Designing a minibinder for a Vibrio DUF4832 protein

An exposed beta strand poses a double chemical problem: its backbone needs hydrogen-bond partners, and the mix of charged, polar and greasy side chains around it needs suitable neighbours. The target here, a DUF4832 domain-containing protein from Vibrio, offers such a site to an 86-residue minibinder.

Target sequence: MDWAIAQHASTLNLKSHVVPTQYRDLLDDALAQIGYRLRVDTLVHPAELTPGATMTVQALLVNEGNAPPYQHHYLAYRLVNEDEETAFFNVSTADVMRWLPGEHATSSSFTLPETIPTGHYYLELALVDRHAEAEVNLANEGLQASGWYRLSDVTIR

Starting binder: SRSLDQLGVTFEQDDGGYQRLRQVYRDEDSGEPFIISFSLPDPSALDRPELEAAFARRRRRIQKFPPEDREILLAVLDEVRERVLQ

Predicted structure:
């Protein structure tokens, strides 16, 4: 069944204006199964920062699937302290709906608050919708209950 | 698979039989430390030609980065490759 849905979704069913509303959740699930599979392949970022500094994160993601995502989602970054409190959050301009199968490099720069406490932080990534909700899975380990992926860390000193 | 952690390189499990390989690298001019990480197939799961192909693929991917970052990224990748294949 899943294979048959995947085959038909790759051809015509995605473009039908006649898809009834009651089937949209099923169609969305089928698209996720045959669509995209995004992996964070490469990250480059400062290991240490001071409060108020600009943090630049270079990321390369690979879409190992057969299609780009069908909905607008954006690559977002956050810093979470060891008490699981978010101290900083930023949504980049990288809309993954344009990411055809293959490699996609992006650079994001953001300025930390001058009031950010010093200490150790986890660097977490997510694909967020227009409401900043982390709904899309990455093909990486490190998934937190929040829907964010803990992929690295930084020290603020 | 912890063979590279002695130089700041660590392995973390990743999805689909991948491992995230992380290294701290210092910019020689500024002295500022950076973290560079790659998602690589588990070396224990690949033969030598497959592993070489995985590294060659990453070298190609580095061309997607801004030119000013490529030299550092290639140097880190080559160091990682040398340690994995040694």
């Amino acid at each position: 069944m899943d294979w048959a849905i995947a085959q038909h979704a790759s051809t015509l069913n995605l473009k039908s204006h006649v898809v009834p509303t009651q089937y949209r959740d099923l169609l969305d699930d089928a698209l996720a199964q045959i669509g995209y599979r995004l992996r964070v392949d490469t990250l480059v970022h400062p290991a240490e920062l001071t409060p108020g500094a600009t943090m630049t994160v270079q990321a390369l993601l690979v879409n190992e699937g057969n299609a780009p995502p069908y909905q607008h989602h954006y690559l977002a970054y956050r810093l979470v302290n060891e008490d699981e409190e978010t101290a900083f959050f930023n949504v980049s301009t990288a809309d993954v709906m344009r990411w055809l199968p293959g490699e996609h490099a992006t650079s994001s720069s953001f300025t930390l608050p001058e009031t950010i406490p010093t200490g150790h932080y986890y660097l977490e990534l997510a694909l967020v919708d227009r409401h900043a909700e982390a709904e899309v899975n990455l093909a990486n380990e490190g998934l937190q209950a929040s829907g964010w992926y803990r992929l690295s860390d930084v020290t603020i000193r | 698979s912890r063979s590279l952690d002695q130089l700041g390189v660590t392995f973390e499990q990743d999805d689909g039989g991948y491992q995230r390989l992380r290294q701290v690298y210092r910019d020689e001019d500024s002295g500022e430390p950076f973290i560079i990480s790659f998602s690589l197939p588990d070396p224990s799961a690949l033969d030598r030609p497959e592993l070489e192909a995985a590294f060659a693929r990453r070298r190609r991917r580095i061309q997607k980065f801004p030119p000013e970052d490529r030299e550092i990224l290639l140097a880190v990748l080559d160091e990682v490759r040398e340690r994995v294949l040694q």

All structures and outcomes here are predictions from models, and none has been checked by experiment. Each variant is compared with its parent, the best design so far. Mutations are always in the binder, and the residues it contacts are the target's.

1. Q: Loop residue Phe65 rests against the target's Thr42, Gln58 and Leu60. What follows from Phe65 to Leu?

A: The variant scores below the parent. No reliable bound arrangement emerges, so the reason is a guess: leucine keeps the greasy character but may not cover this patch as the ring does.

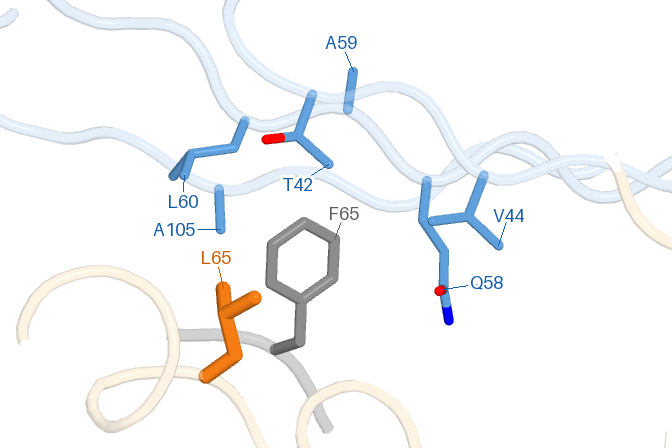
Phe65 to Leu, with the old side chain gray, the new one orange, and target residues including Thr42, Gln58 and Leu60 blue. Each close-up shows one of several predicted models, with close polar atoms joined by dashes; some don't hold up in repeat predictions, and the text doesn't count them.

2. Q: On the binder's first strand, Arg20 hydrogen-bonds to the backbone of target Val40 and Arg22 forms a salt bridge with Asp153; on the second, Phe38 touches Thr42. How do Arg20 to Ser, Arg22 to Ile and Phe38 to His fare together?

A: They give a predicted loss, with no dependable placement of the binder. Removing the arginines probably costs their polar contacts, but the blame cannot be divided.

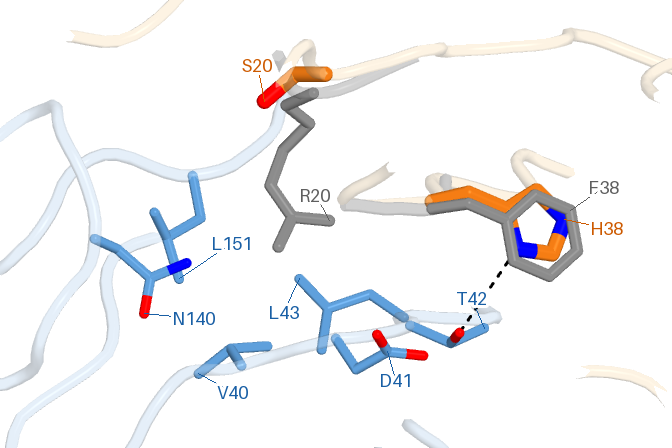
Phe38 to His and Arg20 to Ser, near target Val40, Thr42 and Leu151.

3. Q: Loop residue Asp14 hydrogen-bonds to target Asn140 and the Glu141 backbone, while Arg20 reaches Val40. What comes of Asp14 to Arg with Arg20 to His?

A: This pair scores below the parent, and the complex is too uncertain to read. Either mutation could disrupt hydrogen bonding.

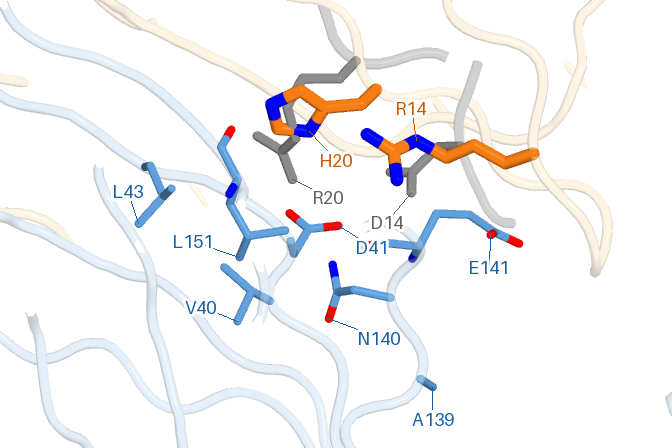
Asp14 to Arg and Arg20 to His, with target Val40, Asn140 and Glu141.

4. Q: Loop residue Gln13 grazes target Glu141, and second-strand Ser37 and Ser39 pair backbone to backbone with Leu43 and Asp41. What about Gln13 to Asn, Ser37 to Val and Ser39 to His?

A: The result is a predicted loss, without a trustworthy structure. Larger side chains may crowd the paired strands, though no mutation is isolated.

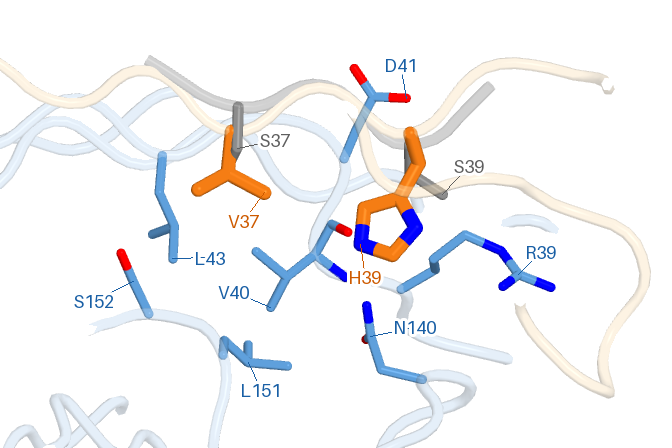
Ser39 to His and Ser37 to Val, beside target Arg39, Asp41 and Leu43.

5. Q: Arg20 donates a hydrogen bond to the target's Val40 backbone. What does Arg20 to Lys do on its own?

A: Lysine scores below arginine. It bonds to the backbone of target Leu151 instead, suggesting that positive charge is not enough and that arginine's reach and broad hydrogen-bonding tip matter.

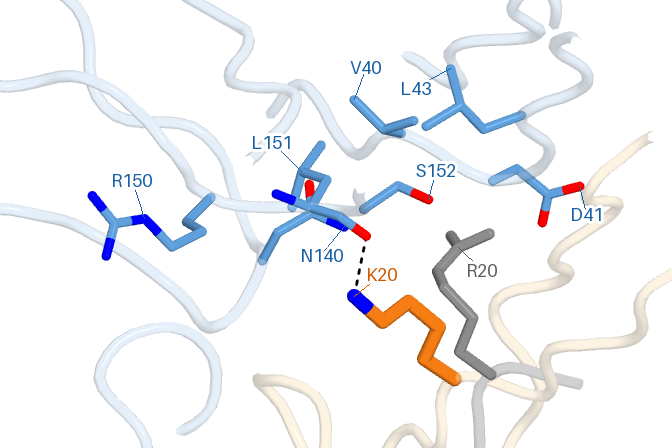
Arg20 to Lys, with target Val40, Asp41 and Leu151.

6. Q: With that same Val40 contact in the parent, how does Arg20 to His fare alone?

A: It brings a predicted loss and leaves the binder's position unresolved. Histidine, shorter and mostly neutral, probably cannot reach the backbone as arginine does.

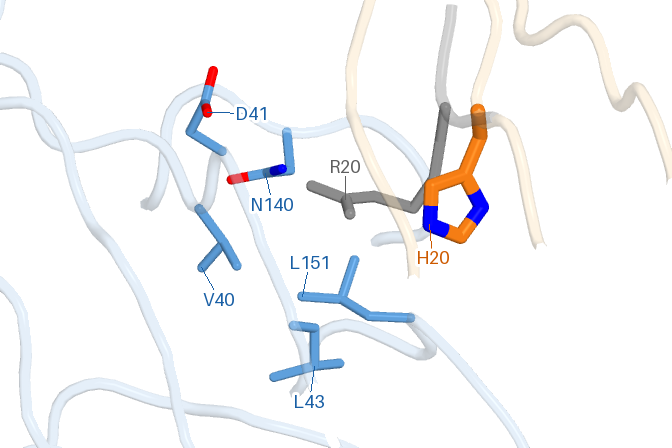
Arg20 to His, near target Val40, Leu43 and Leu151.

7. Q: Second-strand Pro33 and Ile35 pair with the backbones of target Ala47 and His45, and also touch Glu48 and Ala47, respectively. What if Pro33 to Asp and Ile35 to Asn accompany Arg20 to Asn at the Val40 contact?

A: The predicted loss is large, and no credible complex appears. Losing Arg20 plausibly contributes, and Asp33 might repel target Glu48.

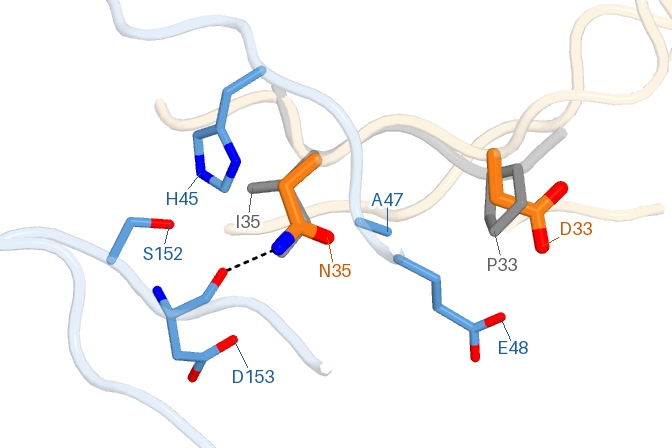
Ile35 to Asn and Pro33 to Asp, beside target His45, Ala47 and Glu48.

8. Q: Asp14 contacts target Asn140 and Glu141, Pro33 lies against Ala47 and Glu48, and third-helix Asp69 hydrogen-bonds to Gln58. What results from Asp14 to Glu, Pro33 to Gln and Asp69 to Ser?

A: The variant scores about level with the parent, which stays. Hydrogen bonds to target Asn140, Ala47 and Gln58 survive. The Glu141 bond and some packing go, perhaps offset by a new bond from Arg20 to the target's Asp41 backbone.

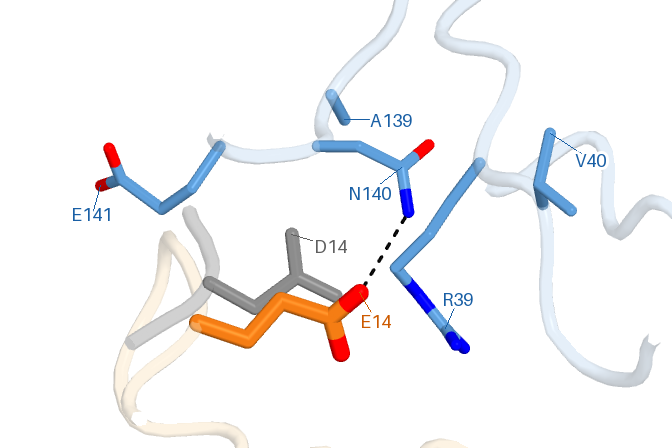
Asp14 to Glu, with target Ala139, Asn140 and Glu141.

9. Q: Loop residue Asp15 forms a salt bridge with target Arg37 and touches Ala139 and Asn140, close to the like-charged Glu141. Ile35 lies on His45 and Ala47, and second-helix Arg57 has no steady partner. How do Asp15 to Pro, Ile35 to Ser and Arg57 to Glu fare?

A: They give a predicted gain, and this variant becomes the parent. Pro15 keeps the packing without either charge interaction, while Ser35 keeps the strand pairing and hydrogen-bonds to target Ser152. Either change might outweigh placing Glu57 near the target's acidic Glu103, but their shares are unknown.

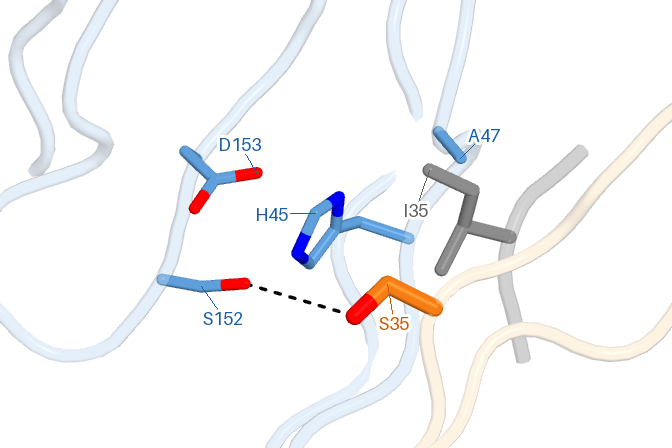
Ile35 to Ser, with target His45, Ala47 and Ser152.

10. Q: In the binder's loops, Gly17 makes no lasting contact, Phe65 covers target Thr42, Gln58 and Leu60, and Pro66 touches Gln58. What do Gly17 to Leu, Phe65 to Leu and Pro66 to Ile do?

A: Together they score below the parent. Leu65 touches target Leu60 and Ala105, Leu17 and Ile66 find no steady partner, and binder Arg61 and Lys64 lose contact with Leu60. As in variant 1, the ring may be needed to seat this region.

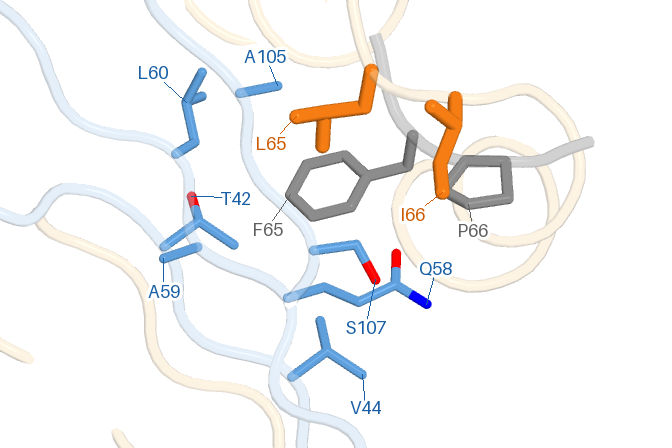
Phe65 to Leu and Pro66 to Ile, near target Gln58, Leu60 and Ala105.

11. Q: Second-helix Arg61 lies across target Leu60 and forms salt bridges with Asp41 and Glu103. What is the effect of Arg61 to Thr?

A: A predicted loss follows. Thr61 merely touches Glu103, and the likely reason is that a short, neutral side chain cannot bridge the acids.

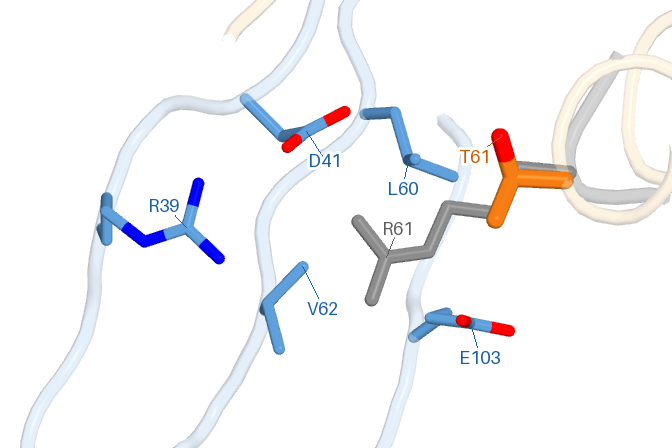
Arg61 to Thr, with target Asp41, Leu60 and Glu103.

12. Q: Ser39 pairs with target Asp41 and now hydrogen-bonds to target Arg39 and the Val40 backbone; loop residue Asp47 has no stable contact. What comes of Ser39 to Glu with Asp47 to Ser?

A: The variant scores above the parent and replaces it. Glu39 keeps the pairing, forms a salt bridge with target Arg39 and hydrogen-bonds to Asn140. Binder Arg58 and Arg61 also cease to sit near that target arginine. Better charge matching is a plausible cause, although Ser47 may contribute.

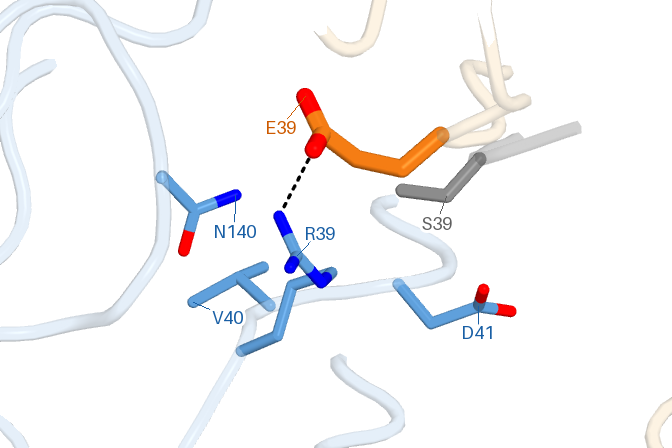
Ser39 to Glu, beside target Arg39, Asp41 and Asn140.

13. Q: Asp14 now sits against target Glu141, Arg20 bonds to the Val40 and Asp41 backbones and touches Leu151, and Asp69 bonds to Gln58. What about Asp14 to Arg, Arg20 to Leu and Asp69 to Ser?

A: The combination is a predicted loss. Arg14 and Ser69 keep their partners, but Leu20 has none, and binder Arg22 loses its salt bridge to Asp153. Given variants 5 and 6, removing Arg20 is the leading suspect.

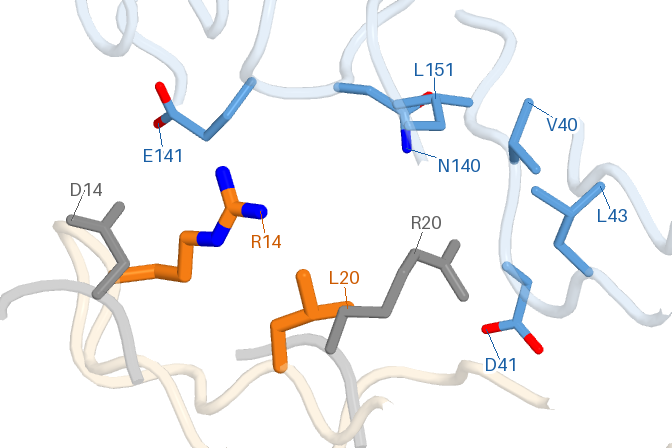
Arg20 to Leu and Asp14 to Arg, with target Val40, Asp41 and Glu141.

14. Q: Ser37 meets target Leu43 through backbone pairing. How does Ser37 to Asn fare?

A: It scores far below the parent. Asn37 keeps the pairing and adds hydrogen bonds to target Ser152 and the Leu43 backbone, but binder Arg20 leaves Val40 and Asp41 for the Glu141 backbone. The larger side chain seems to displace the arginine, so bonds gained locally may cost more valuable ones nearby.

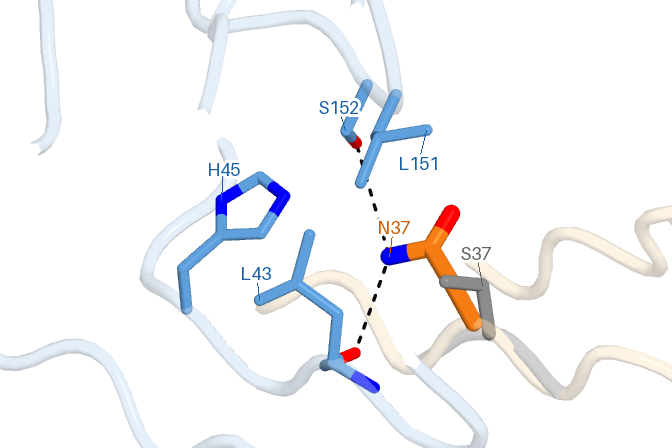
Ser37 to Asn, near target Leu43, Leu151 and Ser152.

15. Q: First-strand Val24 touches target Ala47, Glu39 forms its salt bridge with target Arg39, and second-helix Lys64 rests on Leu60 and Glu103. What follows from Val24 to Glu, Glu39 to Arg and Lys64 to Leu?

A: A large predicted loss results. Glu24 lies near target Asp153, the binder's new Arg39 meets the target's Arg39, and Leu64 retains only Glu103. Like-charge repulsion probably outweighs a new salt bridge from binder Arg39 to target Glu64, though the mutations cannot be separated.

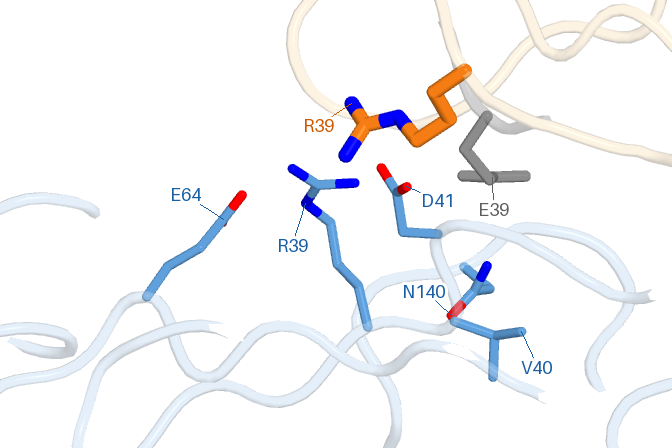
Binder Glu39 to Arg, with target Arg39, Asp41 and Glu64.

16. Q: Second-strand Ile36 presses against target Val44. What does Ile36 to Ala do?

A: It yields a predicted gain and is carried forward. Ala36 only brushes target Leu43 and Val44, but the binder shifts, bringing its Leu73 onto Val44 and its Asp14 away from Glu141, while Arg61 leaves Val62. Less bulk may let the whole binder settle more favorably.

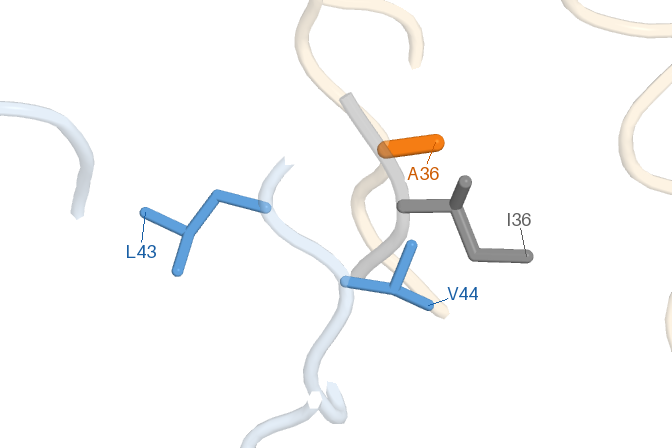
Ile36 to Ala, beside target Leu43 and Val44.

17. Q: In this parent, Lys64 leans on target Leu60. What is the result of Lys64 to Gln?

A: The variant scores far below the parent. Gln64 still touches Leu60 and adds a hydrogen bond to Glu103, but the binder shifts, its Asp14 nears Glu141 again, and Arg20 loses the Asp41 backbone. Removing positive charge near target Glu103 may matter, though the contacts do not fully explain so large a loss.

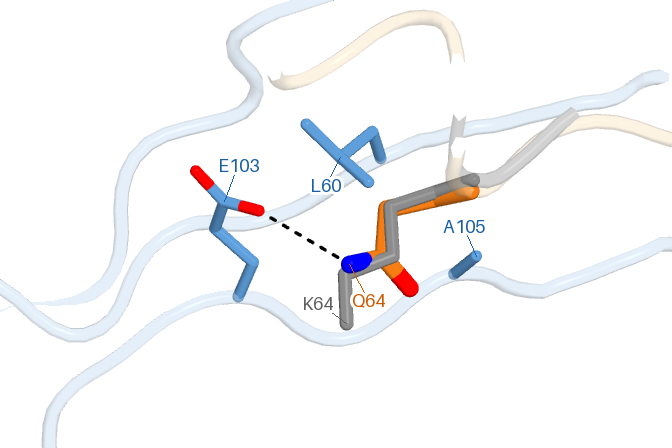
Lys64 to Gln, with target Leu60, Glu103 and Ala105.

The best design overall is variant 16, which scores far above the start and has a confidently predicted interface. It carries Asp15 to Pro, Ile35 to Ser, Ile36 to Ala, Ser39 to Glu, Asp47 to Ser and Arg57 to Glu.

Final binder: SRSLDQLGVTFEQDPGGYQRLRQVYRDEDSGEPFSASFELPDPSALSRPELEAAFAERRRRIQKFPPEDREILLAVLDEVRERVLQ

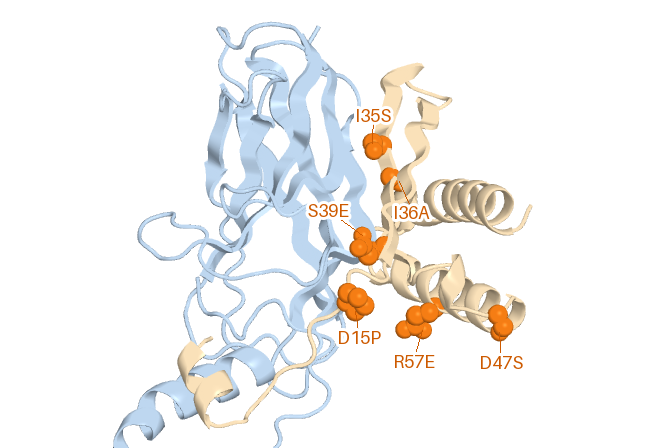
The final complex, with the target pale blue, the binder pale orange and side chains that differ from the start as orange spheres.

The predictions favor a binder whose second strand pairs, through positions 33, 35, 37 and 39, with the backbones of target Ala47, His45, Leu43 and Asp41. Small side chains suit its middle: alanine over isoleucine at 36, serine over asparagine at 37, and possibly serine at 35. Glutamate appears to suit position 39, beside the target's Arg39, although it arrives with another mutation and its salt bridge does not persist in the final model.

Around that strand, the models prefer arginine at binder position 20 to reach the target's Val40 and Asp41 backbones, arginine at 61 to bridge Asp41 and Glu103, lysine at 64 against Leu60, and phenylalanine at 65 over Thr42, Gln58 and Leu60. Binder Arg22 and Arg58 add salt bridges, and Leu4, Leu7, Val9 and Phe11 add hydrophobic contacts, though none of these is varied alone.

The predictions argue against replacing binder Arg20, neutralizing Arg61 or Lys64, shrinking Phe65, enlarging Ser37 and, less certainly, facing target Arg39 or Asp153 with a like charge. On this target, an extra hydrogen bond seems a poor trade when it comes with disturbing the binder's Arg20.